Fitting an antibody to an XRE family regulator

A lone tryptophan sits in a loop at this binding site, which is otherwise notable for its many aspartates and glutamates. The target is an XRE family transcriptional regulator from Bacillales, possibly just one domain of it, and the binder is an antibody Fv. All structures and outcomes here are model predictions, and none comes from an experiment.

Target: MRKIRNNLKSLLESKGWEQKKLSEVTGIREATISDMCRNINKMYSRQVLEKIADALEIDDINKIIEIENG

Starting design: VH: QVQLVQSGGGVVQPRRSLRLSCAASGFTLRNATMHWVRQAPGKGLEWVAVIWTRIGETYYADSVKGRFTVSRDNSKNTLYLQMNSLRAEDTSVYYCARRRVELLSNLRFFRFTDTWGQGTLVTVSS VL: QPVLTQPPSASGSPGQRVTISCSGSSSNIGSNHVNWYQQLPGTAPKLLIYSNNERASGVPDRFSGSKSGTSASLAISGLQSEDEAVYYCAARGGSLTPSTVFGGGTKLTVL

Numbering runs sequentially along each chain, not by an antibody scheme. At the start, heavy-chain CDR-H3 lies along the target from Arg46 to Ile64, CDR-H2 meets the stretch from Lys21 to Gly27, and light-chain CDR-L3 reaches Glu57 and Asp59. Each candidate is made from the running best and compared with it, and its swaps carry forward only if it does better.

Is predicted binding worse or better with heavy-chain L103W/R108I?

Result: Worse. In CDR-H3, Leu103 had rested against target Arg46, Glu50 and Ile61, while Arg108 formed a salt bridge with target Asp60. The candidate cannot be placed with confidence. Extra bulk or the missing charge could be responsible, but the swaps cannot be separated.

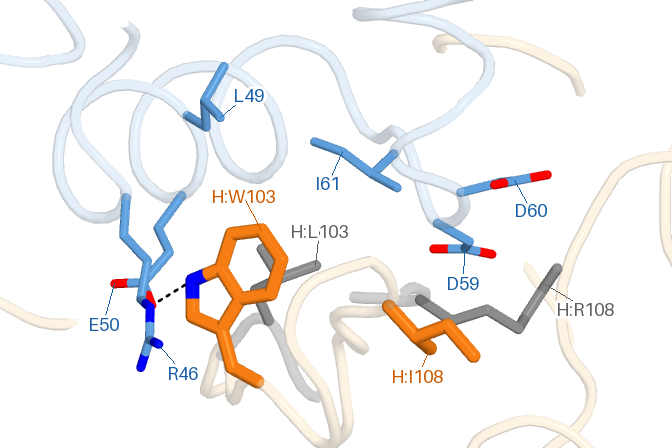
Heavy-chain L103W/R108I near target Arg46, Glu50, Asp60 and Ile61, with old side chains gray, new ones orange and target residues blue. Dashes in these pictures mark polar contacts in a single prediction; a bond that most other predictions lack is treated as absent in the text.

Light-chain P98R: good idea or bad idea for binding?

Result: Neither, really; predicted binding holds steady. In CDR-L3, a proline touching target Glu57 becomes an arginine that forms a salt bridge with it. Several heavy-chain contacts disappear, including the bridge from Arg108 to target Asp60, which may cancel the gain.

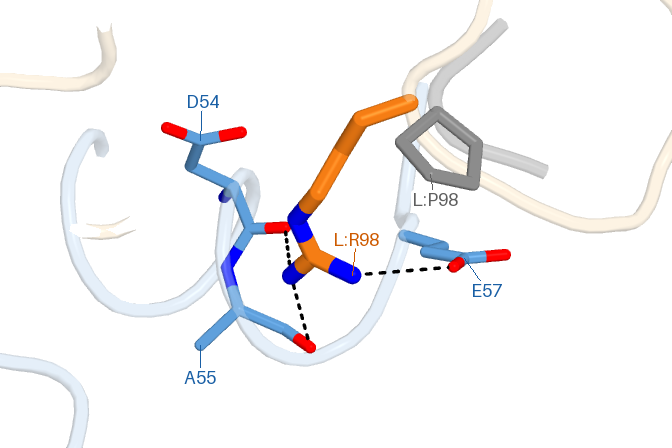
Light-chain P98R near target Asp54, Ala55 and Glu57, with the old binder laid onto the new pose.

Would heavy-chain L107Q with light-chain N32H make a stronger or a weaker candidate?

Result: Stronger, the model suggests, and it becomes the running best. Gln107 in CDR-H3 keeps the backbone hydrogen bond to target Ile61 and adds packing against it. In CDR-L1, Asn32 only grazed target Asp59, whereas histidine hydrogen-bonds to it. Either addition could explain the gain.

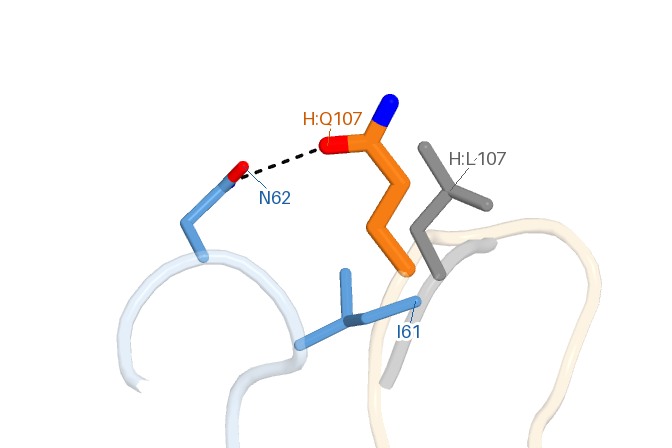
Heavy-chain L107Q beside target Ile61 and Asn62.

Does heavy-chain V101I/R108S/F109L hurt binding?

Result: Yes, predicted binding suffers badly, and no reliable pose emerges. In the running best, Val101 touches target Asp54 and Arg108 touches target Asp59. Phe109 nestles among target Leu49, Glu50, Ala53, Ile58, Asp59, Asp60, Ile61 and Ile64, with a backbone hydrogen bond to Asp59. Leucine may underfill that space, though the other two swaps are suspects as well.

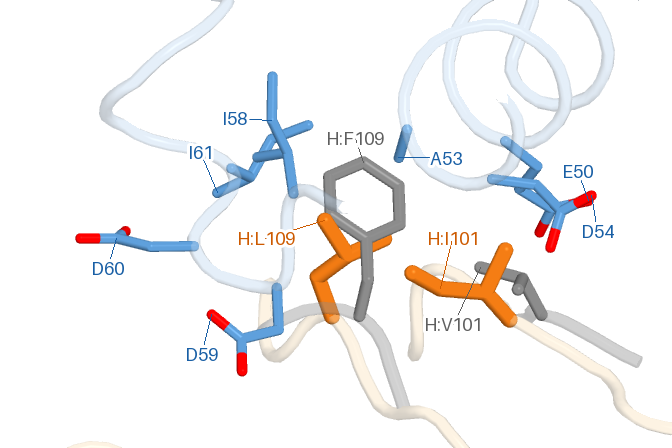
Heavy-chain F109L and V101I near target Ala53, Asp54, Ile58 and Ile61.

Verdict on heavy-chain E57D?

Result: Neutral, by prediction. This CDR-H2 residue keeps its salt bridge to target Lys21 when shortened by one carbon, so either acid appears to reach.

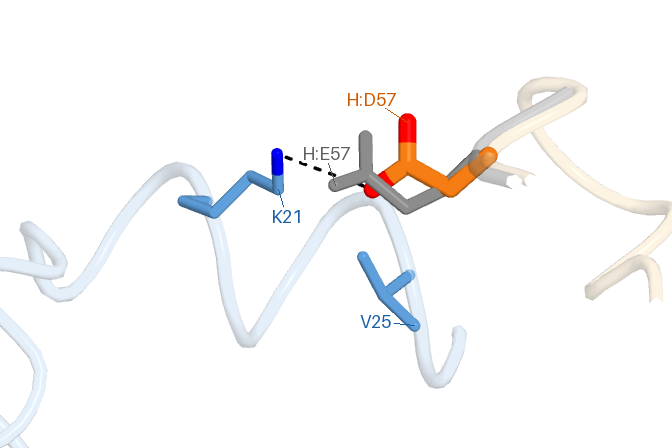
Heavy-chain E57D near target Lys21 and Val25.

Is the target expected to be bound worse or better with heavy-chain F109W?

Result: Far worse. This lone swap replaces the ring lodged among target Leu49, Ala53, Ile58, Ile61 and Ile64, and the model loses any dependable placement. Since the leucine-bearing candidate also falls far behind, the likely lesson is that this hollow needs phenylalanine's size and shape, beyond mere hydrophobicity.

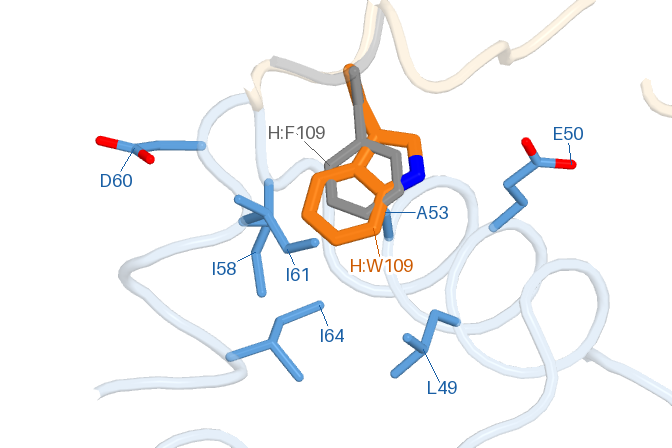
Heavy-chain F109W among target Leu49, Ala53, Ile58, Ile61 and Ile64.

Heavy-chain R54L/V101I/R111N: good idea or bad idea?

Result: Bad idea; computed binding drops sharply, leaving the pose uncertain. Previously, Arg54 in CDR-H2 lay against target Gly27, Val101 against target Asp54, and Arg111 in CDR-H3 paired with target Glu57. V101I has now appeared in two large losses, but never alone, so its role is unproven.

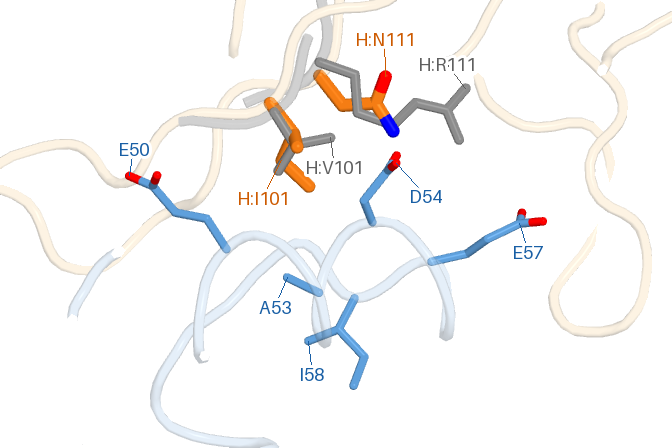
Heavy-chain V101I and R111N near target Ala53, Asp54, Glu57 and Ile58.

Would heavy-chain R54K/L103V with light-chain S31R bind more strongly or more weakly?

Result: Much more weakly, the prediction says, with no trustworthy docking. Arg54 had touched target Gly27, and Ser31 in CDR-L1 only brushed target Asp59. Leu103 had packed against target Glu50 and Ile61 while making hydrogen bonds involving backbone atoms with Arg46 and Glu50. A shorter, branched valine might disturb that fit, but nothing isolates it.

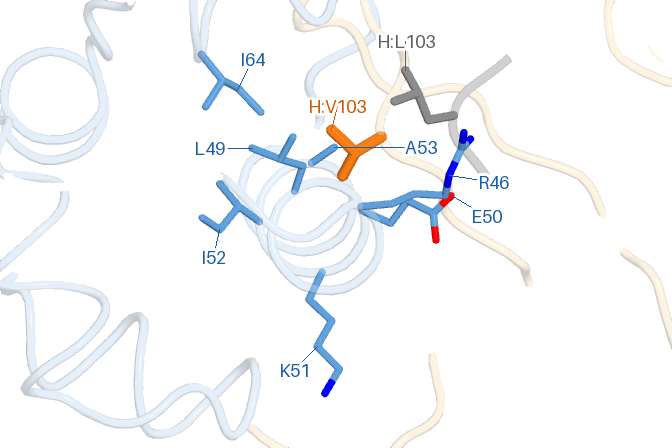
Heavy-chain L103V near target Arg46, Leu49 and Glu50, with the variant laid onto the earlier design's pose.

Does binding suffer with heavy-chain R99Q/R111Y and light-chain R92L?

Result: Yes, severely in the model, which finds no convincing arrangement. All three arginines had engaged the target's acids: Arg99 in CDR-H3 bridged Asp54 and Glu57, Arg111 bridged Glu57, and Arg92 in CDR-L3 bridged Asp59 and hydrogen-bonded to the Glu57 backbone. Removing so much positive charge at once probably leaves this patch poorly matched.

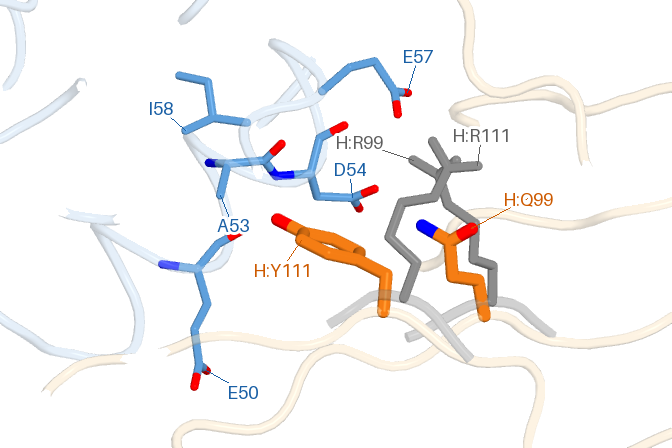
Heavy-chain R111Y and R99Q near target Asp54, Glu57 and Ile58, with the variant laid onto the earlier design's pose.

What is the verdict on heavy-chain I55S?

Result: Predicted to be beneficial, making this the running best. Serine in CDR-H2 touches target Glu24 and Val25 just as isoleucine did, while light-chain Arg92 loses its bridge to target Asp59. The contacts do not explain the gain, though a small polar residue may sit more comfortably beside the glutamate.

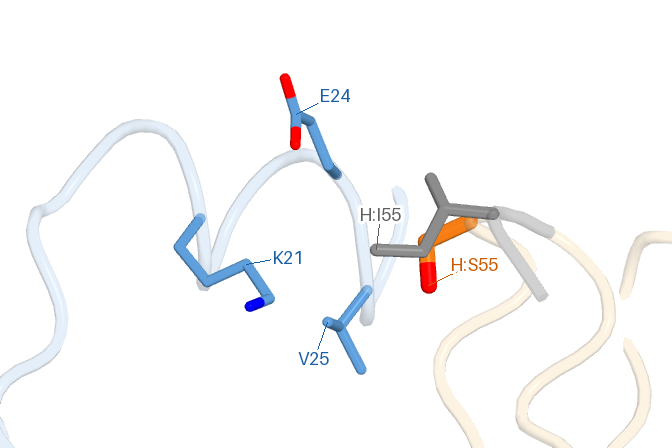
Heavy-chain I55S near target Lys21, Glu24 and Val25.

On this running best, is modelled binding worse or better with light-chain P98R?

Result: Worse. Arginine keeps proline's packing on target Glu57 and adds a salt bridge, and the heavy chain gains some hydrogen bonds. However, heavy-chain Phe109 loses touch with target Ile58, and light-chain Arg92 loses its bond to the target Glu57 backbone. As before, the new bridge seems to come at the expense of existing contacts.

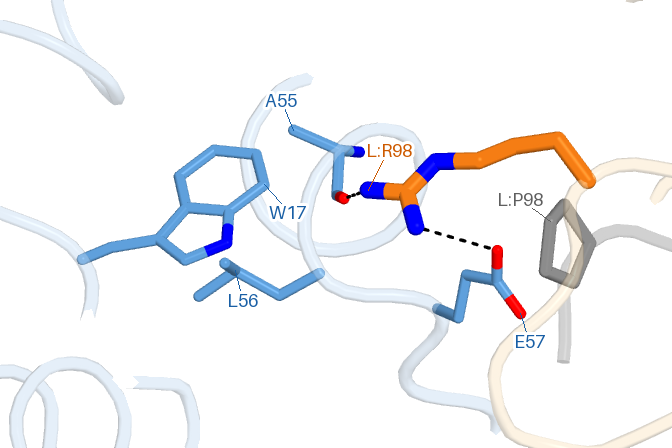
Light-chain P98R near target Trp17, Leu56 and Glu57.

Is heavy-chain R111F with light-chain P98R a good idea or a bad one?

Result: Neither; expected affinity stays about level. Phe111 trades the bridge to target Glu57 for broad packing across target Asp54, Glu57, Ile58 and Asp59. Arg98 touches and hydrogen-bonds to target Glu57 but comes near the like charge of target Lys15. Because P98R alone is worse on this background, the phenylalanine appears to make up the difference.

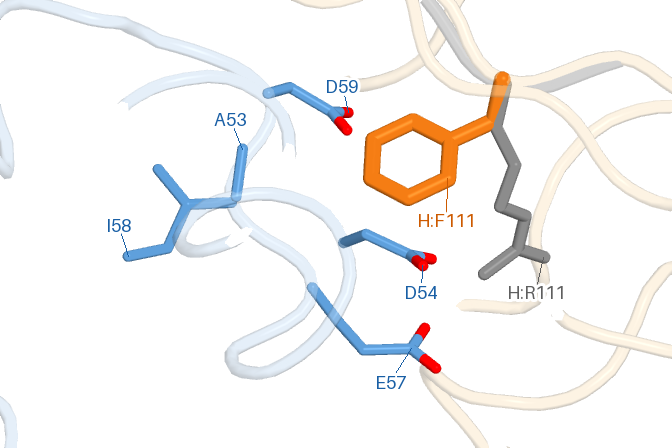
Heavy-chain R111F beside target Asp54, Glu57, Ile58 and Asp59.

Would heavy-chain E57D/Q107G/R111F be a stronger or a weaker candidate?

Result: Stronger, as computed, so all three swaps join the running best. Asp57 retains the bridge to target Lys21. Gly107 gives up packing on target Ile61 but keeps the backbone bond, which needs no side chain. Phe111 again replaces a salt bridge with packing from target Asp54 to Asp59, and heavy-chain Arg54 gains contact with target Glu24. The ring is a plausible contributor, though this candidate cannot assign the credit.

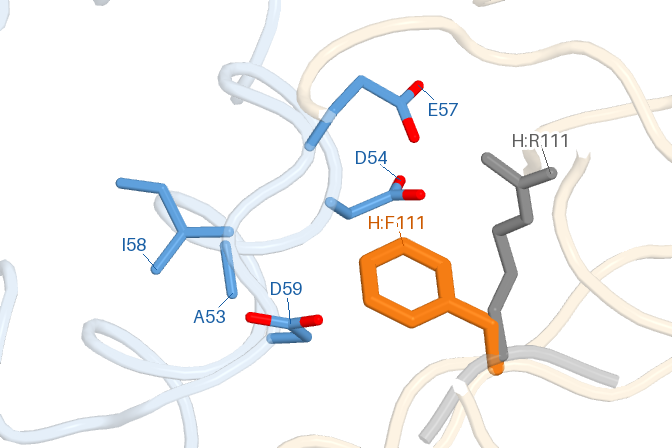
Heavy-chain R111F against target Ala53, Asp54, Glu57, Ile58 and Asp59.

Does heavy-chain D57S with light-chain S31N/R92K harm binding?

Result: Yes, the predicted loss is large. Ser57 cannot form aspartate's bridge and scarcely reaches target Lys21. Lys92 still pairs with target Glu57 but lacks arginine's hydrogen bond to its backbone. Asn31, like serine, only skims target Asp59. New CDR-H2 hydrogen bonds to the backbone of target Glu24 and Val25 do not compensate. The lost bridge and lost bond are both plausible causes.

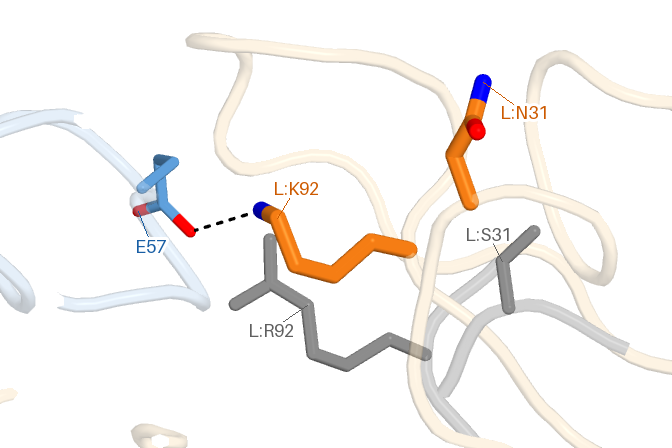
Light-chain R92K and S31N, shown with target Glu57.

And the verdict on heavy-chain R99S?

Result: Strongly detrimental in the prediction. Arginine bridged target Asp54 and Glu57 and hydrogen-bonded to the Asp54 backbone, whereas serine hardly reaches Asp54. Light-chain Arg92 also loses its packing and backbone bond at target Glu57. This single swap suggests that a long, positive side chain here organizes the acidic patch, consistent with the loss in the R99Q candidate.

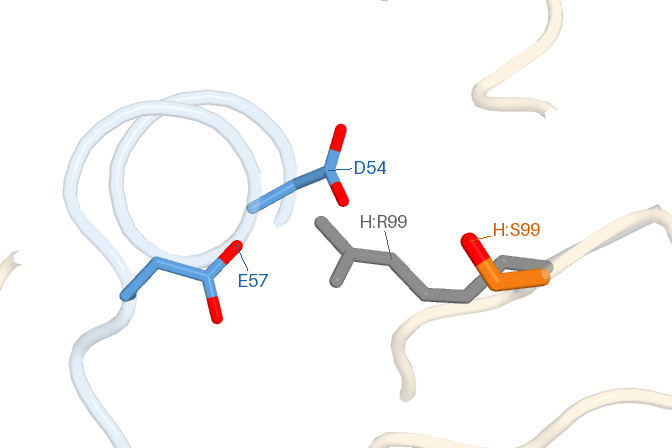
Heavy-chain R99S near target Asp54 and Glu57.

Is computed binding worse or better with heavy-chain F111Y?

Result: Neither; it is about unchanged, and phenylalanine stays. Tyrosine hydrogen-bonds to the backbone of target Ala53 and Ile58 and packs on Glu57 and Ile58, but gives up the packing on Asp54 and Asp59. The exchange looks even, which hints that the earlier candidate containing R111Y suffered from its other swaps.

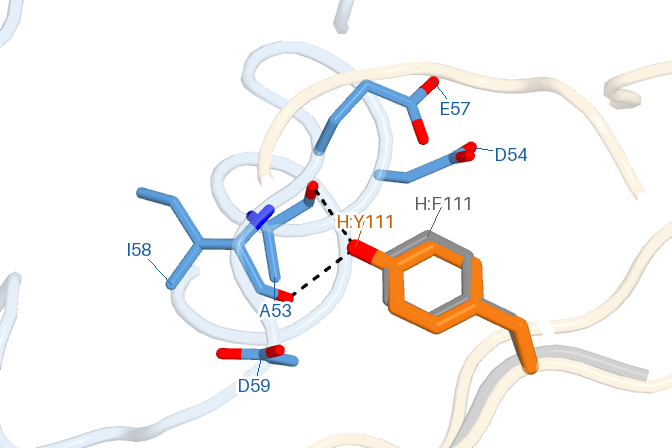
Heavy-chain F111Y near target Ala53, Asp54, Glu57 and Ile58.

The overall best carries heavy-chain I55S/E57D/L107G/R111F and light-chain N32H. It is predicted to bind far better than the starting design, with a confidently modelled interface.

Final design: VH: QVQLVQSGGGVVQPRRSLRLSCAASGFTLRNATMHWVRQAPGKGLEWVAVIWTRSGDTYYADSVKGRFTVSRDNSKNTLYLQMNSLRAEDTSVYYCARRRVELLSNGRFFFFTDTWGQGTLVTVSS VL: QPVLTQPPSASGSPGQRVTISCSGSSSNIGSHHVNWYQQLPGTAPKLLIYSNNERASGVPDRFSGSKSGTSASLAISGLQSEDEAVYYCAARGGSLTPSTVFGGGTKLTVL

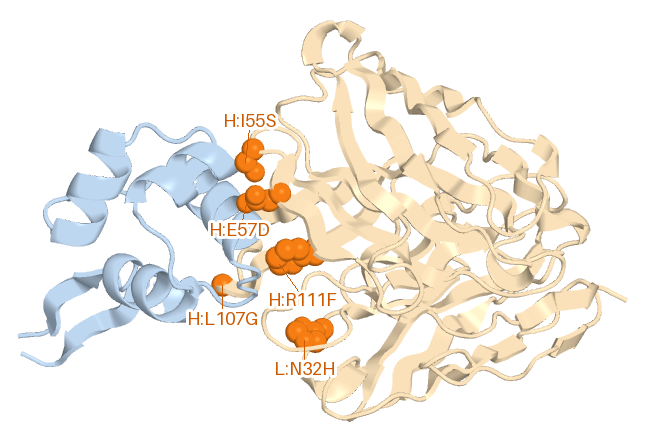
The whole final complex, with the target pale blue, the binder pale orange and side chains that differ from the start as orange spheres.

What does this target want from a binder? The predictions most clearly favor two heavy-chain anchors: Phe109 in the hydrophobic hollow around target Leu49, Ile58 and Ile61, and Arg99 across target Asp54 and Glu57. They also favor an aromatic ring at heavy-chain 111, where phenylalanine and tyrosine do about equally well, and a small serine at heavy-chain 55. Heavy-chain 107 bonds through its backbone and tolerates glycine.

With less certainty, since the evidence involves combined swaps, they favor an acid of either length at heavy-chain 57 facing target Lys21, light-chain Arg92 at target Glu57, light-chain His32 at target Asp59, and leaving heavy-chain Val101 and Leu103 in place.

They argue against resizing heavy-chain Phe109, stripping the charge from heavy-chain Arg99, or adding arginine at light-chain 98. Although the site is acidic, an extra salt bridge does not guarantee better predicted binding when it disturbs contacts that already fit.